A lysine with a long, charged side chain sits among isoleucines and a methionine on a helix of the target, a YkgJ family cysteine cluster protein from the TACK group of archaea. An 86-residue minibinder is modelled against this patch and the loops nearby. All structures and effects here come from computer prediction, and none has been confirmed by experiment.

Target sequence: MTSLNVILPDSGFRCRQCGVCCKSSPPDISFREQEKIEAKGFAGFLEDPNDFSNRAIRRKRDGSCVFFTEENTCQIHDVKPSICRLEPFVIKDIDFKGNRILLALNSLAVKNCKGLCRGKMDASEDITRAAQTIVEDSMEIIAAKMGLPVGDRRVVSLTRKLLCL

Starting binder: MMEKVLKTLRKYKEEQGPPIHIVYVVVSILALVLELAEKKRRGEPDALSKEEIAEEGLKKGLKQARSKAERKVVREVTKIMVNDLV

A model of the two together, with the target as the first chain:
Amino acid sequence: MTSLNVILPDSGFRCRQCGVCCKSSPPDISFREQEKIEAKGFAGFLEDPNDFSNRAIRRKRDGSCVFFTEENTCQIHDVKPSICRLEPFVIKDIDFKGNRILLALNSLAVKNCKGLCRGKMDASEDITRAAQTIVEDSMEIIAAKMGLPVGDRRVVSLTRKLLCL
Amino acid sequence: MMEKVLKTLRKYKEEQGPPIHIVYVVVSILALVLELAEKKRRGEPDALSKEEIAEEGLKKGLKQARSKAERKVVREVTKIMVNDLV
């Protein structure tokens, strides 16, 4: 599959590591992301390791991600999952024929993310790659759950509909 | 059917934020309900009833749900899918 061109919103961003996104919902991760985290020496971080279809990172009792520390840092920051790298942005639209992904600001993040600013968007290449990875990995996960090949029209349609809420 | 499911997910997104995990749970329910509905449609001797299909879909989704809000989505989505596909 050809890499999708990512259209970034006209927004400045620099992550301040305020911890807001880490506290709200630990991510679901791809198998490739799991391998990267394991290569860093971590284990036992999946919510249900015996259910391969459940890709969620484990939560602490307060609901925050298991990798989130009391110092407002992420223990796996250098190998953060793509969902975490996309914050505070969301996928607004996917045009597979035109090879485009449109990003927008998450409406809740506009109110809460302290890294939003007017200037430049830091790590724009990283955000671009994260969006591409999420679309590709989600399509693989959806195809596997449906028992269909990745290129199946139903998988493509579901991926677009479900990612572009 | 899908329009109602998407409406349920958009409501979740407005209240709870990006719905990535629950999206995968919904796909799991959909895949199971489609499989079981097709067996019933074909008249297979071990085919489940509509009520049994609803129970299996609900069980699948509730096992993966992580919060009260996600369990609510699971219940609503399973009902929608069973009513429209079975």

Each step mutates the best design so far and is compared with it.

Problem: Binder L34, on the second helix, only grazes target M146. What does L34→M do?

Solution: Predicted binding is essentially unchanged, and the mutation is not kept. Methionine rests more fully against M146, but extra contact at this edge seems to add little.

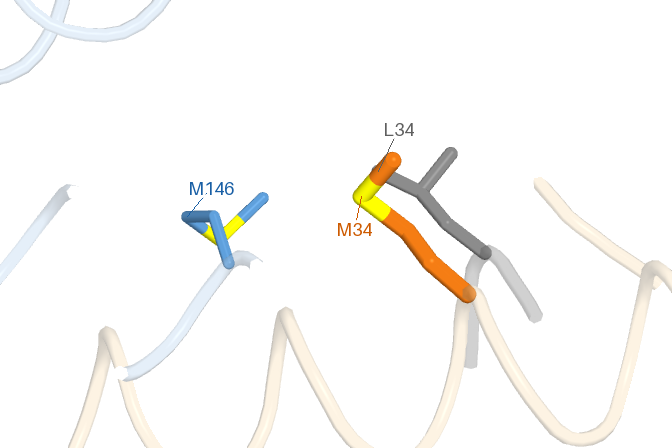
L34→M beside target M146, with the old side chain gray, the new one orange and target residues blue. Each close-up shows one of several predicted models, with close polar atoms joined by dashes; the text follows the consensus of the predictions, so the two can differ.

Problem: On the same helix, binder Y24 hydrogen-bonds to target S138 and lies against D28 and I141, while binder A31 touches target M146. How does Y24→F + A31→W fare?

Solution: The pair is predicted to diminish binding. Phenylalanine keeps the ring contacts but cannot make the hydrogen bond. Tryptophan still meets M146, while binder V27 loses target I142. The missing hydroxyl, the added bulk or both could be responsible.

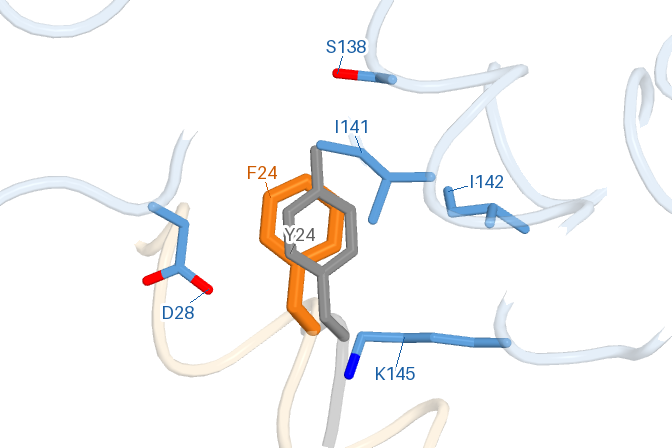
Y24→F with target D28, S138 and I141.

Problem: Binder V27, also on the second helix, nestles among target I142, K145 and M146. What follows from V27→R?

Solution: It comes out far behind in the prediction, and the binder can no longer be placed reliably. A long, positive side chain probably suits neither this snug, greasy space nor the neighbouring lysine.

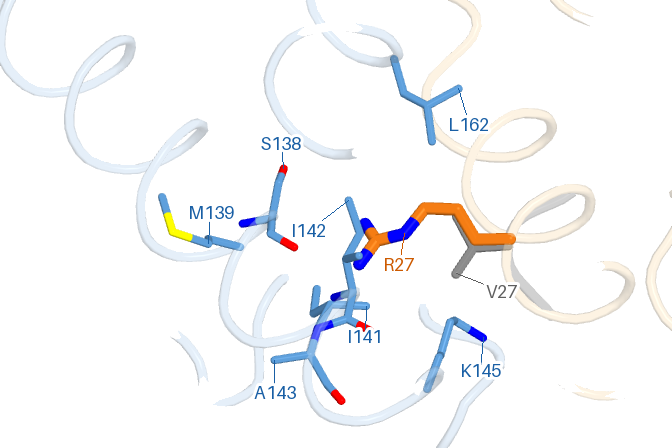
V27→R laid onto the earlier design's pose, with target I141, I142 and K145.

Problem: Binder L6, on the first helix, leans on target K161. Does L6→Y change anything?

Solution: Affinity is expected to stay about level, so leucine remains. The ring reaches target L162 and L165 as well as K161, but binder M2 loses target L158, which may offset the gain.

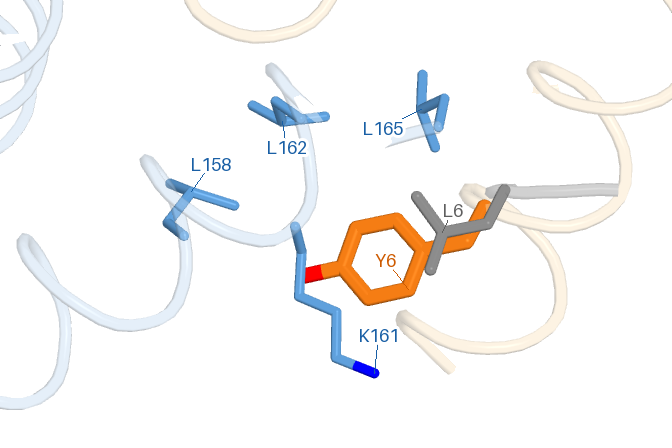
L6→Y with target K161, L162 and L165.

Problem: Binder R66, in a loop, forms a salt bridge with target E47, hydrogen-bonds to the backbone of P26 and I57, and both bonds with and lies against the like-charged R59. With binder Y24 still bonded to target S138, what does Y24→P + R66→M do?

Solution: The combination is expected to hurt. Methionine retains only its contact with target R59, and proline only that with target D28. Binder S28 also loses its hydrogen bond to target K145. Proline may distort the helix, but both mutations remove polar bonds and their effects cannot be separated.

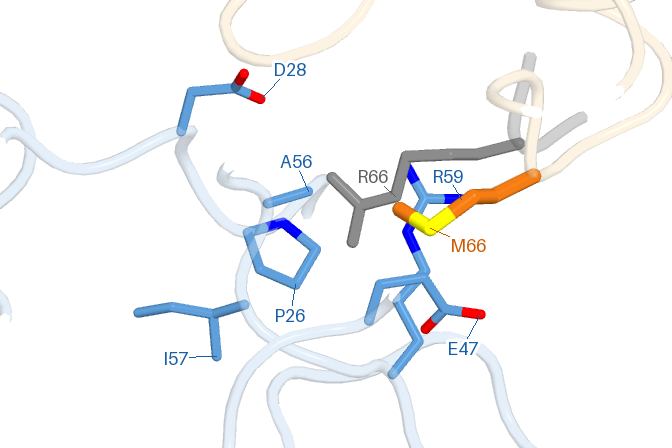
R66→M with target P26, E47, I57 and R59.

Problem: How does V27→Q, an uncharged replacement, affect the binder's fit among target I142, K145 and M146?

Solution: It is predicted to diminish binding sharply, leaving no dependable binding arrangement. Charge alone therefore cannot explain the arginine result. Both replacements are longer and more polar than valine, suggesting that the space favors a compact hydrophobic group.

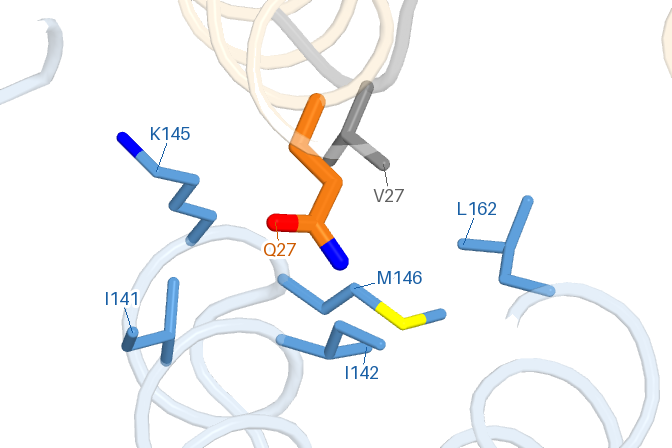
V27→Q with target I142, K145 and M146.

Problem: Binder Y24 spans target D28, S138 and I141. What happens with Y24→I alone?

Solution: A large reduction in affinity is expected. Isoleucine makes no lasting contact with the target, and binder R66 loses its backbone hydrogen bond with target R59. Being hydrophobic seems insufficient here without the reach of the ring and its hydroxyl.

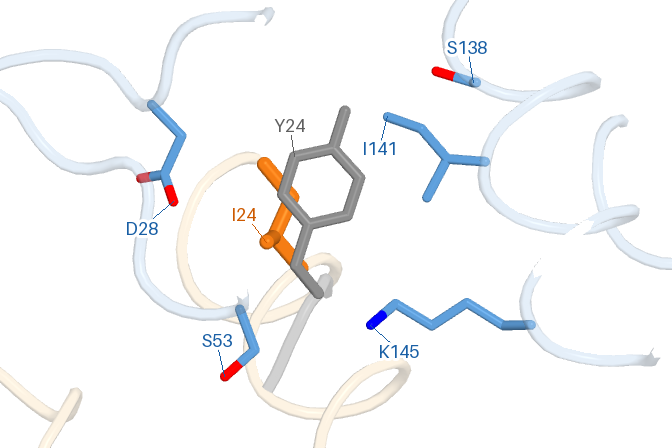
Y24→I with target D28, S138 and I141.

Problem: Binder R66 pairs with target E47 but also sits close to the positive R59. What is the effect of R66→Q?

Solution: This is predicted to boost binding and becomes the best design so far. Glutamine hydrogen-bonds to target E47 and the I57 backbone while lying against R59. Binder H21 gains contact with target A56, and binder Q64 bonds to target S53. Removing repulsion while keeping polar bonds probably outweighs the lost salt bridge.

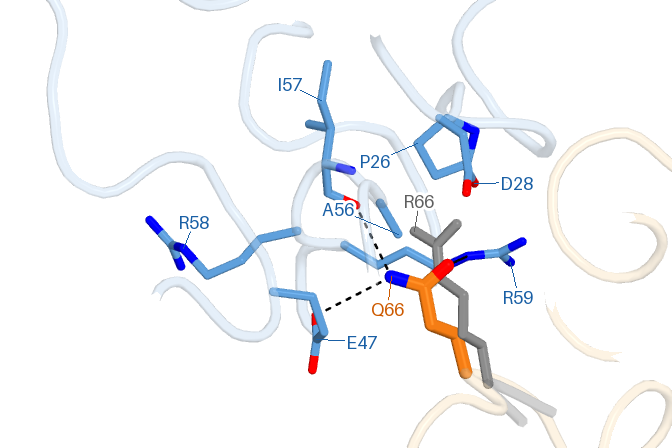
R66→Q with target E47, I57 and R59.

Problem: In the design carrying Q66, how does L34→N alter the binder's light touch on target M146?

Solution: The variant comes out behind in the prediction. Asparagine has no persistent target contact, and binder Q66 loses its bond to target E47, although binder K63 gains a salt bridge with target D48. Leucine and methionine may support the helix better than asparagine does, since the local contact seems too small to explain the result.

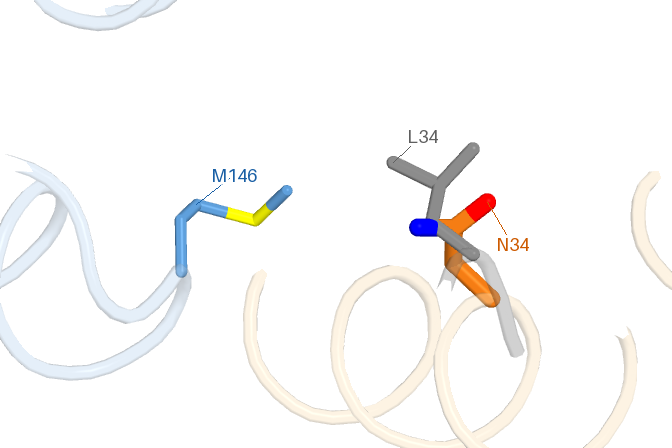
L34→N beside target M146.

Problem: Binder L6 rests against the positive target K161. What does L6→D bring?

Solution: It is expected to reduce affinity. Aspartate touches K161 without forming a salt bridge. Binder L9 and P19 lose contact with target L165, and binder K13 moves its hydrogen bonding to other backbone sites. The first helix apparently seats better with a large nonpolar group such as leucine or tyrosine here.

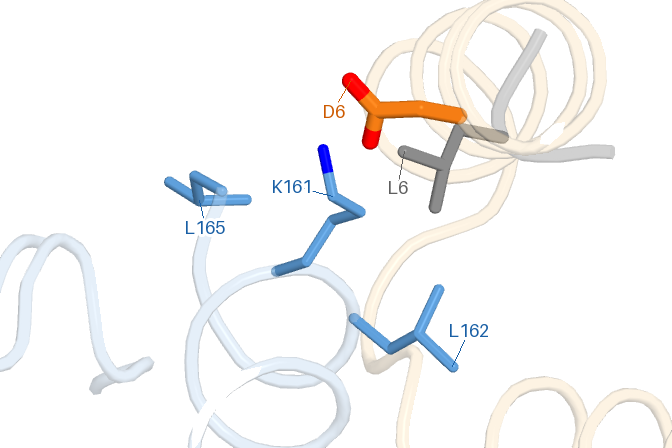
L6→D with target K161, L162 and L165.

Problem: Binder H21, early in the second helix, hydrogen-bonds to target D28 and touches A56. Binder E70, on the fourth helix, forms a salt bridge with target R59. How does H21→S + E70→D fare?

Solution: The pair falls far behind in the prediction. Serine merely brushes target residues S25 to D28, aspartate only skims S25 and R59, and binder Q66 loses its bond to the target I57 backbone. Both side chains look too short for their former partners, though the share of each is unknown.

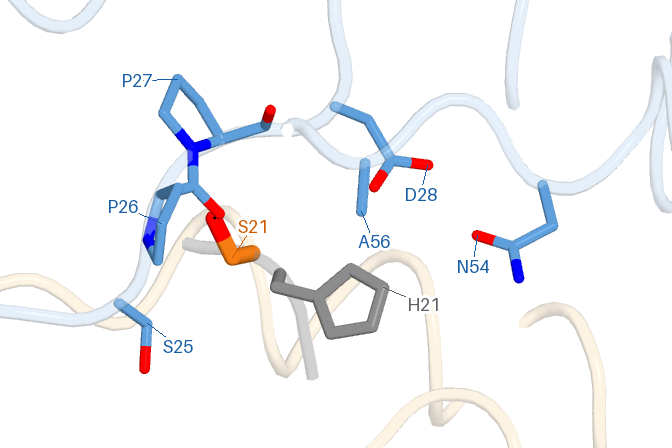
H21→S with target S25, P26, P27 and D28.

Problem: Binder P19, in the loop before the second helix, touches target L165. What does P19→Y do?

Solution: It is expected to enhance affinity and joins Q66 in the best design so far. Tyrosine lies against target L163 and L165 and hydrogen-bonds to the L163 backbone, while binder R10 gains contact with L165. The ring likely covers more of this leucine-rich end of the target, with its polar bond adding an anchor.

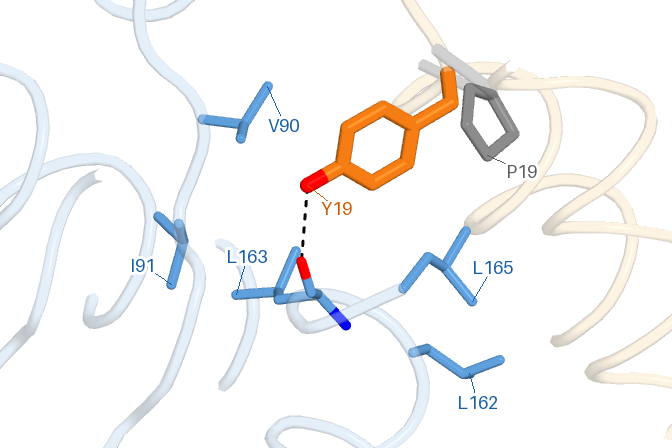
P19→Y with target L162, L163 and L165.

Problem: Binder Y24 still bonds to target S138, and the binder's loop residue S67 hardly reaches target R59. What comes of Y24→F + S67→N?

Solution: Together they are expected to hurt, despite new hydrogen bonds elsewhere to target S53 and R59. Asparagine stays as marginal as serine, while phenylalanine keeps the ring contacts and loses the S138 bond. Both variants containing F24 point toward the hydroxyl, but neither isolates it.

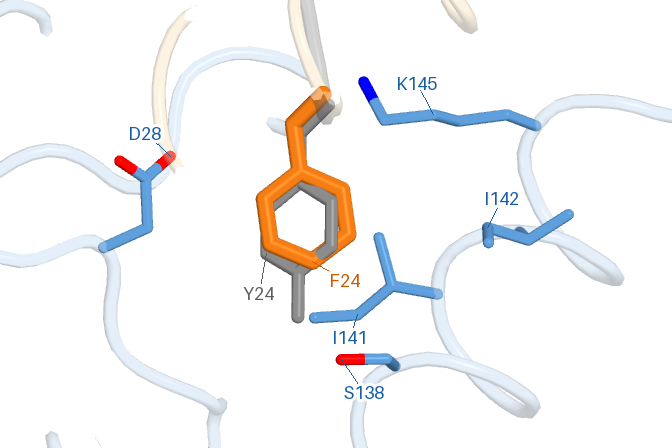
Y24→F with target D28, S138 and I141.

Problem: The binder's loop residue P18 now lies against target S24 and S25, and binder S28, on the second helix, hydrogen-bonds to target K145. What does P18→K + S28→D achieve?

Solution: The pair comes out ahead in the prediction, and both mutations enter the best design so far. Lysine hydrogen-bonds to the backbone of target C21 and S25 and touches E87. The binder's new D28 forms a salt bridge with target K145. Each suits its surroundings electrostatically, so either or both may supply the gain.

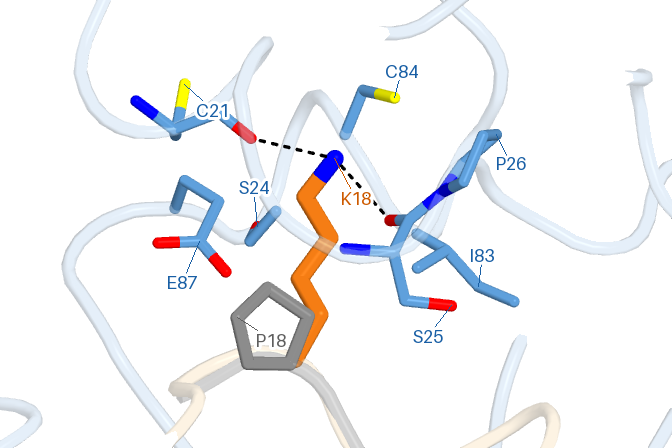
P18→K with target C21, S25 and E87.

Problem: Binder K18 bonds to the backbone of target C21 and S25, and binder Q66 to target E47, I57 and R59. How does K18→A + Q66→R compare?

Solution: It is predicted to diminish binding and is set aside. Alanine scarcely reaches target S25 and E87. Arginine makes backbone bonds but misses target E47 and again puts a positive charge beside R59. That agrees with the earlier preference for glutamine, although losing the lysine may also contribute.

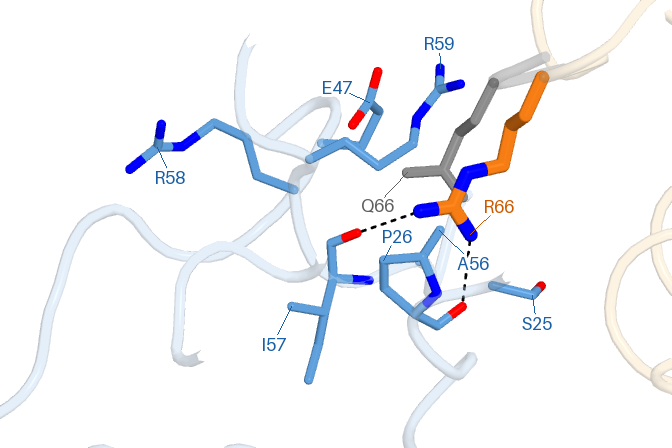
Q66→R with target P26, E47, I57 and R59.

The best design overall carries P18→K + P19→Y + S28→D + R66→Q. It is predicted to bind far better than the starting binder, and its interface is modelled with confidence.

Final binder: MMEKVLKTLRKYKEEQGKYIHIVYVVVDILALVLELAEKKRRGEPDALSKEEIAEEGLKKGLKQAQSKAERKVVREVTKIMVNDLV

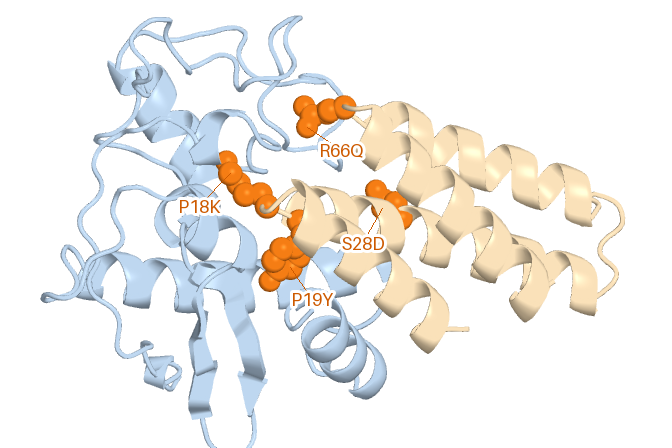
The whole final complex, with the target pale blue, the binder pale orange and side chains that differ from the start as orange spheres.

For this target, the predictions favor a core on the binder's second helix: a compact hydrophobic residue at 27 among target I142, K145 and M146, and tyrosine at 24 reaching target S138 and I141. Long polar residues at 27 and isoleucine at 24 are the clearest things to avoid.

Around that core, they favor tyrosine at binder position 19 against target L163 and L165, and neutral glutamine over arginine at 66 beside target R59. Binder K18 near target E87 and binder D28 facing target K145 are favored as a pair, and shortening binder H21 and E70 together is strongly disfavored. At the edges, binder positions 6 and 34 tolerate other large, mostly nonpolar side chains, while aspartate at 6 and asparagine at 34 are expected to weaken binding.